# Reading a minibinder's interface with a lamprey MAM domain

The target comes from a MAM domain-containing protein of the sea lamprey, Petromyzon marinus. Its binding site consists mostly of loops, with three strand residues among them.

Target sequence: SADARLSCSFDDAALPLCSWTQSGDDAGDWYRNSGATSNPSTGPPGDHTTGSSFYLYLDSASVGAGGEVRLLSPSINTNQNVCLSFWYHMYGDELMTLNVHVLEDGVERRVWRAEGQQSSAWLQGTVTIQAKPDTQVIVEGIRGVTAMSDVALDDITVVLGRC

The starting binder has 65 residues, with an N-terminal loop and two helices at the interface: KKPLPQFVTPEEQALKEGYYDKQRAAQKEILKKNGGSLKAALKELLEADAILFKEFQEELKKLRQ

In silico complex, binder last:
């Protein structure tokens, strides 16, 4: 079955990140938002699902160029393949970046990456992860050169099986 | 758990918008000097942002005292 602990739409004000946490070892944090971001030249016009609920984004004013913000999952707690899917929005800067890493025994490895402007629309990313019980996922946004780097993230789902 | 950050007051939003305005102006001039090439302009763009971002963060810190 799907691991409901890792799935998150970011809509619940009482638990806005569900089981995910912001890293303390990075340059800044993901911001939770609804509607458009404050910079009309970047960021989505609203969340992926309804246009009026919540999503996370890297706020280009919260970190300098090259600064990273990281969202960390709890341990996946399985020895099976899981399919991680998420929606992302990357419009503006040519070097802003979204990465997905897995963290196992203190070692990170990148399993998914998009660099630079992708689309003015939300896109879906997917990645199969061969999990171990202690595997954690990191979703990392990196600010590009300009303030047109509002990388956004919504509707994370994790299900058993390959994508 | 660390609380989610926000820019919450009108004064904070105004500082943010000022930073964006200064960065857009610097980007326009730096790109023009480099024939519109982002690759050619990259170092100057990074240097300008480092200065402008630091100034913005210092102003924001004063405002939040």
């Amino acid at each position: 079955s799907a691991d409901a602990r890792l799935s998150c739409s970011f809509d619940d004000a009482a638990l806005p990140l569900c089981s995910w946490t912001q890293s303390g070892d990075d340059a800044g944090d993901w911001y939770r938002n609804s509607g458009a971001t404050s910079n009309p030249s970047t960021g989505p016009p609203g969340d992926h699902t309804t246009g009026s609920s919540f999503y996370l984004y890297l706020d280009s004013a919260s970190v300098g160029a090259g600064g990273e913000v990281r969202l960390l999952s709890p341990s996946i707690n399985t020895n099976q393949n899981v399919c991680l899917s998420f929606w992302y929005h990357m419009y503006g800067d040519e070097l802003m970046t979204l990465n997905v890493h897995v963290l196992e025994d203190g070692v990170e490895r990148r399993v998914w990456r998009a660099e630079g402007q992708q689309s003015s629309a939300w896109l879906q990313g997917t990645v199969t992860i061969q999990a171990k019980p202690d595997t954690q996922v990191i979703v990392e946004g990196i600010r590009g050169v300009t303030a047109m780097s509002d990388v956004a993230l919504d509707d994370i789902t994790v299900v058993l099986g390959r994508c | 758990k660390k609380p989610l950050p926000q820019f919450v007051t009108p004064e904070e939003q105004a500082l943010k918008e000022g930073y964006y305005d200064k960065q857009r102006a610097a980007q326009k001039e730096i790109l023009k000097k480099n024939g519109g090439s982002l690759k050619a302009a990259l170092k100057e763009l990074l240097e300008a942002d480092a200065i402008l971002f630091k100034e913005f963060q210092e102003e924001l810190k004063k405002l939040r005292q």

All structures and binding effects here are predictions, not measurements. Every replacement is made in the binder, on the running best.

## The helices and the N-terminal loop

Q: Is Tyr19→Glu + Gln27→His + Leu45→Tyr predicted to improve binding?

A: No, it is a large regression, with no reliable pose. Tyr19 had hydrogen-bonded to target Arg143, while Gln27 and Leu45 lay against target Thr146 and Val145, respectively. Any of the replacements could be responsible.

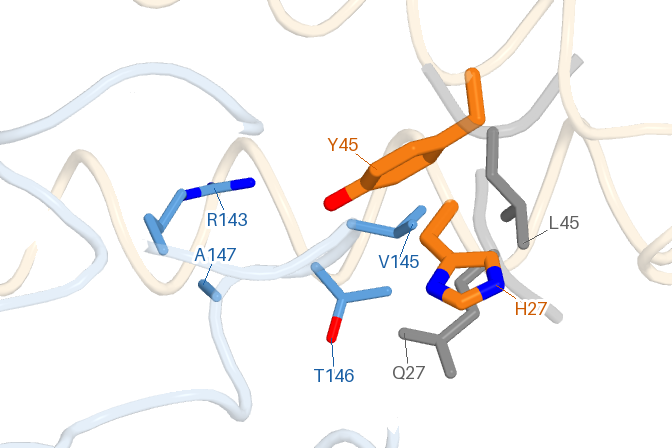
Gln27→His and Leu45→Tyr near target Arg143, Val145 and Thr146, with old side chains gray, new ones orange and target residues blue. Only one of the repeated predictions is pictured each time, with dashes for its possible hydrogen bonds; a bond that most other predictions lack is treated as absent in the text.

Q: Would Lys2→Leu be expected to surpass the running best?

A: No, they are roughly equal. A salt bridge to target Asp29 gives way to nonpolar contact with target Pro16, and neighboring binder residues shift their contacts. The bridge seems dispensable.

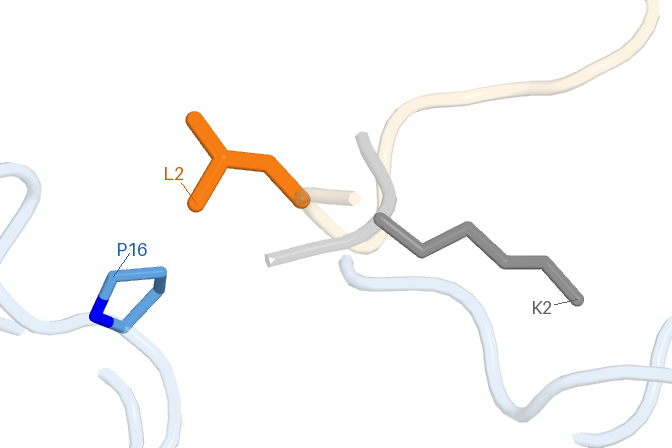
Lys2→Leu beside target Pro16, with the old binder overlaid on the new pose.

Q: Should I prioritize Lys2→Pro + Pro5→Ala + Val8→Lys?

A: There is no particular reason to; predicted binding is about unchanged. Pro2 also trades target Asp29 for Pro16, Ala5 only grazes the target, and neither residue at position 8 makes steady contact. This loop appears adaptable.

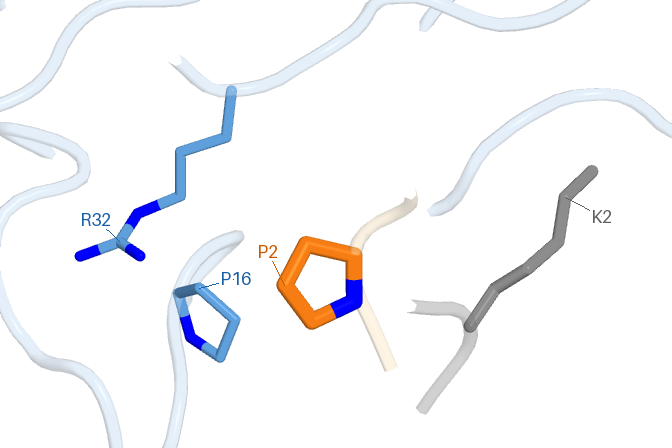
Lys2→Pro near target Pro16 and Arg32, with the old binder overlaid on the new pose.

Q: Does Leu45→His represent a predicted improvement?

A: Yes, and it becomes the running best. Histidine touches target Val145 more lightly than leucine did. Binder Phe53 gains contact with target Ala61, while binder Asp49 loses a hydrogen bond to the backbone of target Ala65. These contacts do not clearly explain the gain.

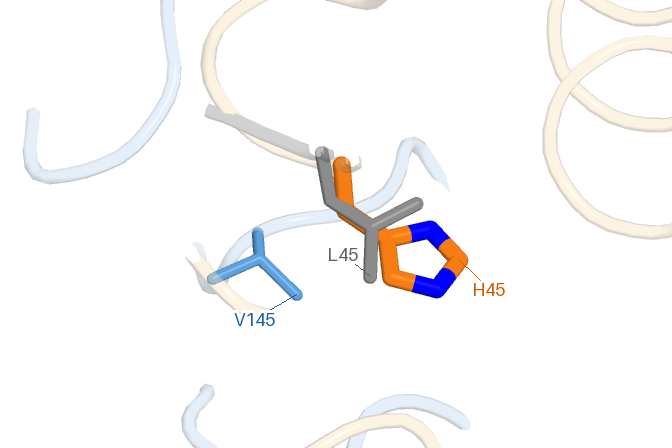
Leu45→His beside target Val145.

Q: Is Lys1→Ala + Lys16→Glu + His45→Tyr computed to beat the running best?

A: No, it is a long step backward, and no dependable pose emerges. Lys16 had formed a salt bridge with target Asp59, which glutamate would plausibly repel. However, Tyr45 also featured in the first trial, and Lys1 had touched target Thr21, so the cause is uncertain.

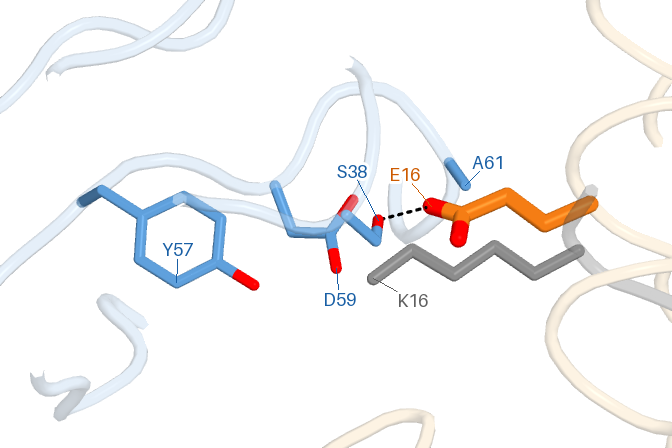
Lys16→Glu near target Ser38, Tyr57, Asp59 and Ala61.

Q: Does Lys2→Pro + Tyr20→Phe + Leu38→Ala deserve priority?

A: No; predicted binding falls sharply. Phe20 keeps the ring's packing but lacks the hydroxyl that bonded to target Asp59. Ala38 loses leucine's contacts with target Glu94 and Val145. Since Pro2 was tolerated earlier, these two losses are the likelier causes.

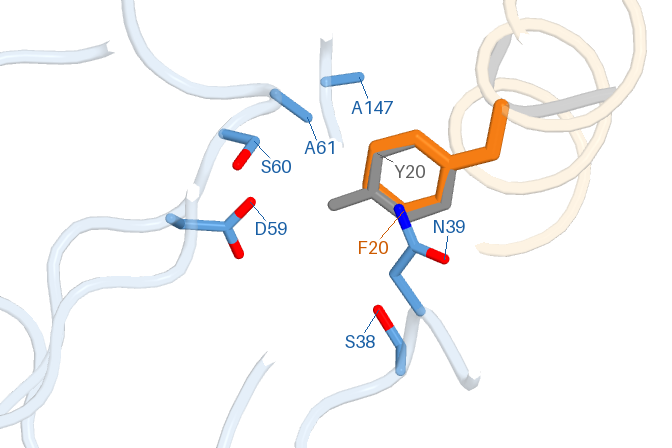
Tyr20→Phe among target Asn39, Asp59, Ala61 and Ala147.

Q: Does Pro5→Ala alone improve modelled binding?

A: No, it is neither better nor worse. Alanine keeps contact with target Tyr31 but gives up Asp29 and Trp30, suggesting that proline's wider contact adds little.

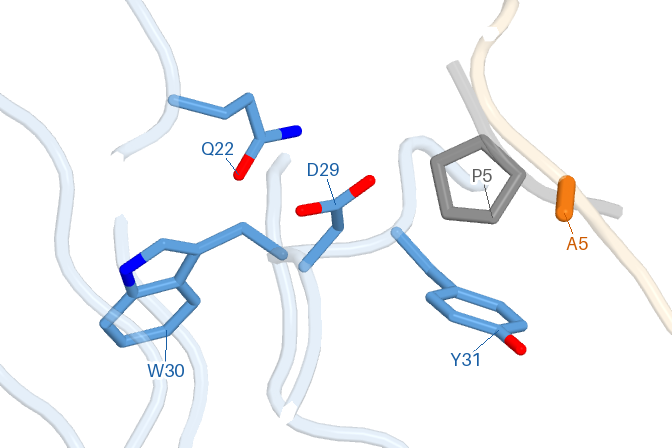
Pro5→Ala near target Asp29, Trp30 and Tyr31.

## The surface around target Val145 and Ala147

Q: Is Leu42→Ile predicted to outdo the running best?

A: No, they are about level. On helix 2, isoleucine only brushes target Leu95 and Val145, where leucine packed. Binder His45 settles against Val145, perhaps compensating.

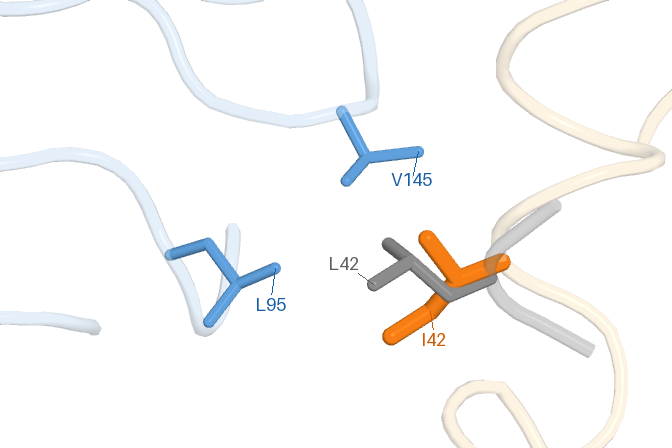
Leu42→Ile beside target Leu95 and Val145.

Q: Should Pro5→Gly + Gln23→Ser + Leu42→Gln move up my list?

A: Yes; predicted binding rises, and all three are carried forward. Gly5 and Ser23 touch the target more lightly than their predecessors, while Gln42 retains contact with target Leu95 and Val145. Binder Leu4 and Phe7 now meet target Ser62. Glycine's flexibility may let the loop resettle, but no replacement can be credited alone.

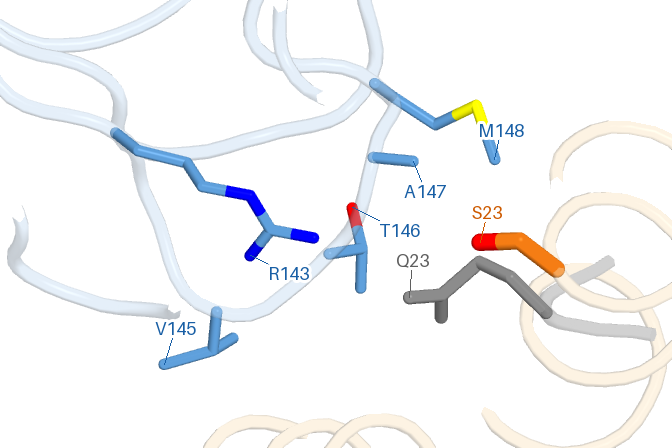
Gln23→Ser near target Thr146, Ala147 and Met148.

## The aromatic residues around target Ala61 and Tyr31

Q: Is Tyr19→Trp an improvement in computed binding?

A: No, a regression. Tryptophan on helix 1 touches more target residues but loses tyrosine's hydrogen bond to Arg143, and binder Tyr20 loses contact with target Ala61. Extra bulk seems a poor substitute for the hydroxyl.

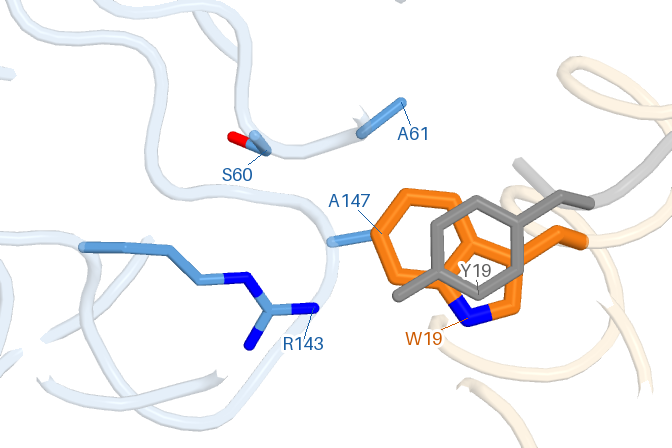
Tyr19→Trp among target Ser60, Ala61, Arg143 and Ala147.

Q: Would Phe53→Leu be expected to advance on the running best?

A: No, it is a step backward. The ring on helix 2 rested on target Val63 and Gly64, which leucine hardly reaches. A broad, flat side chain probably covers this loop better.

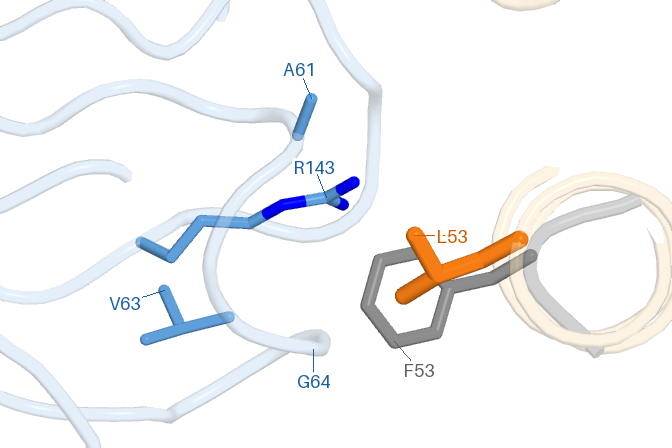
Phe53→Leu near target Ala61, Val63, Gly64 and Arg143.

Q: Is Gln6→Pro worth prioritizing?

A: Yes; predicted binding rises, making this the running best. Both residues lie against target Tyr31, so no new contact explains the gain. Proline may stiffen the loop or sit more snugly on the aromatic ring.

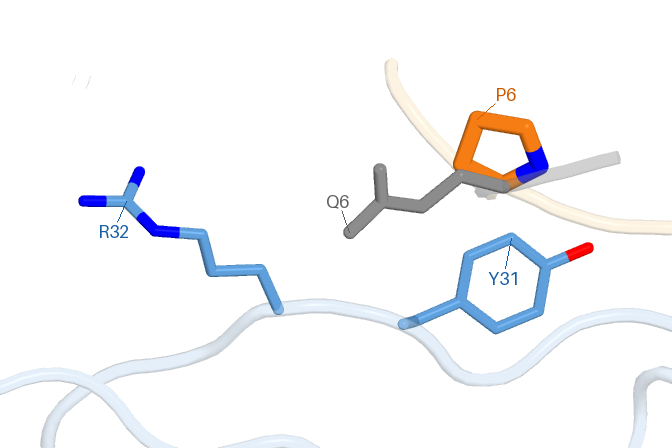
Gln6→Pro beside target Tyr31 and Arg32.

## The helix faces toward target Met148, Val145 and Asp59

Q: Does Ser23→Lys improve predicted binding?

A: No, it is a large regression, without a trustworthy pose. Serine only skimmed target Ala147 and Met148. A charge may be unwelcome beside these nonpolar residues; length alone is a weaker explanation, since glutamine once fitted here.

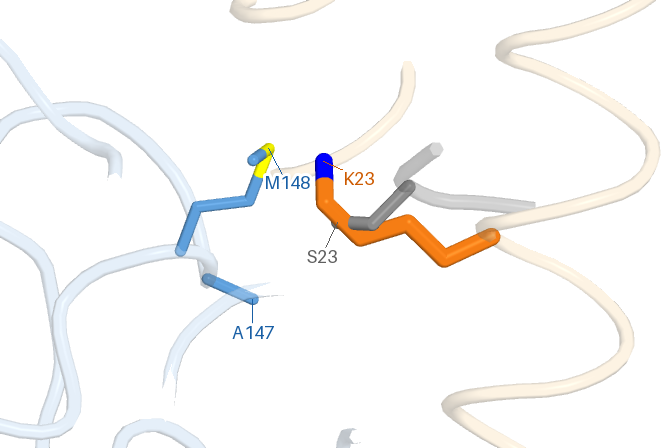
Ser23→Lys near target Ala147 and Met148.

Q: Is Ser23→Asn modelled as better than the running best?

A: No, it is far worse. Asparagine adds packing on target Thr146 and a hydrogen bond to the Ala147 backbone, while binder Phe7, Tyr19 and Tyr20 each lose a contact. Other contacts form too, so the size of the drop is not well explained.

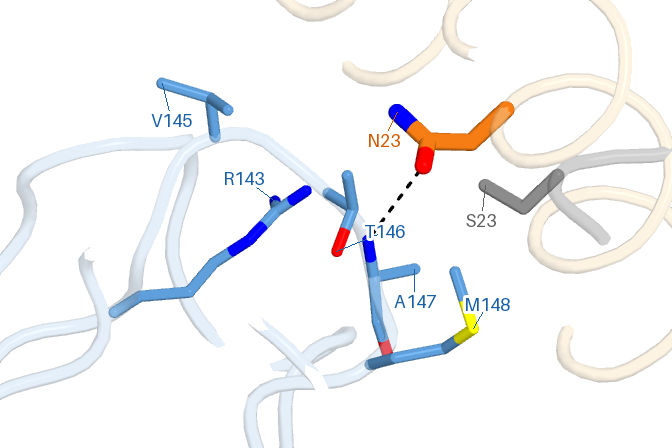
Ser23→Asn near target Thr146, Ala147 and Met148.

Q: Should I favor Pro6→Ala + His45→Asn + Leu46→Phe?

A: Not particularly; expected binding stays about the same. Ala6 still meets target Tyr31, Asn45 keeps target Thr146 but loses Val145, and Phe46 reaches target Ala65 as well as Val145. Gains and losses may cancel.

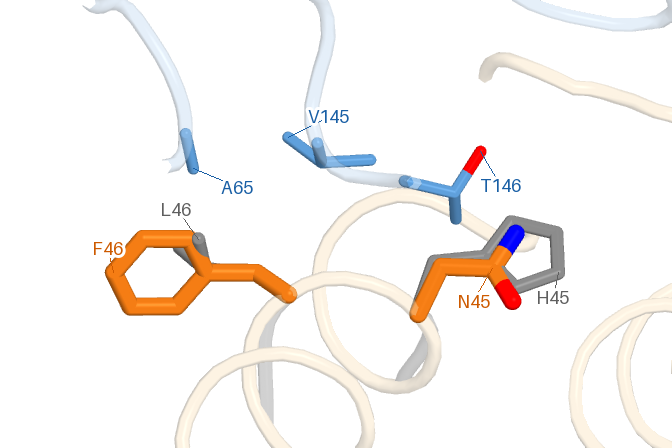
His45→Asn and Leu46→Phe near target Ala65, Val145 and Thr146.

Q: Does Lys16→Tyr + Gln27→Thr + Phe56→Leu represent a predicted improvement?

A: No, a large regression. Tyr16 loses the salt bridge to target Asp59, Thr27 loses the hydrogen bond to the backbone of target Asp93, and Leu56 scarcely touches target Ala61. The pose shifts and binder Phe7 loses its contacts. The effects cannot be separated.

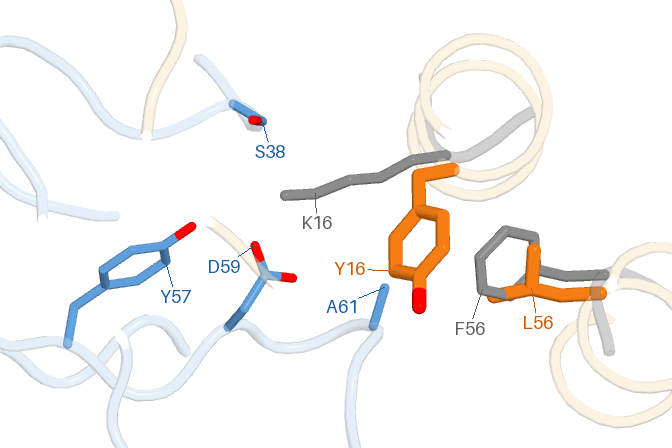
Lys16→Tyr and Phe56→Leu near target Ser38, Tyr57, Asp59 and Ala61.

## The whole interface

The best design carries Pro5→Gly + Gln6→Pro + Gln23→Ser + Leu42→Gln + Leu45→His. It is predicted to bind far better than the start, with a confidently modelled interface.

Final sequence: KKPLGPFVTPEEQALKEGYYDKSRAAQKEILKKNGGSLKAAQKEHLEADAILFKEFQEELKKLRQ

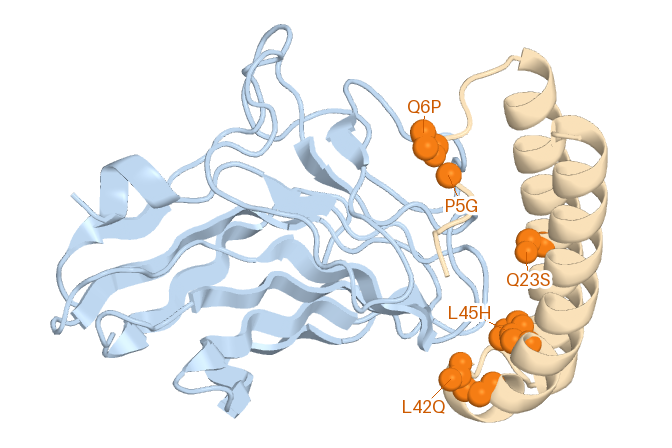
The final complex, with the target pale blue, the binder pale orange and side chains that differ from the start as orange spheres.

The predictions favor a binder that surrounds target Ala61 with aromatic rings, at positions 7, 19, 20, 53 and 56, and supplies polar partners nearby. Binder Lys16 and Tyr20 engage target Asp59, while binder Tyr19 and Asp49 engage target Arg143. Single replacements support Tyr19 and Phe53; the case for Lys16, Tyr20, Gln27, Leu38 and Phe56 rests on combined ones.

Around target Val145, the predictions accept polar side chains, favoring binder His45 over leucine and accommodating Gln42. They prefer Ser23 to lysine or asparagine, and Pro6 to glutamine against target Tyr31, while positions 2 and 5 are forgiving. They discourage tryptophan at 19, leucine at 53 and, less certainly, tyrosine at 45 or the loss of either partner for target Asp59.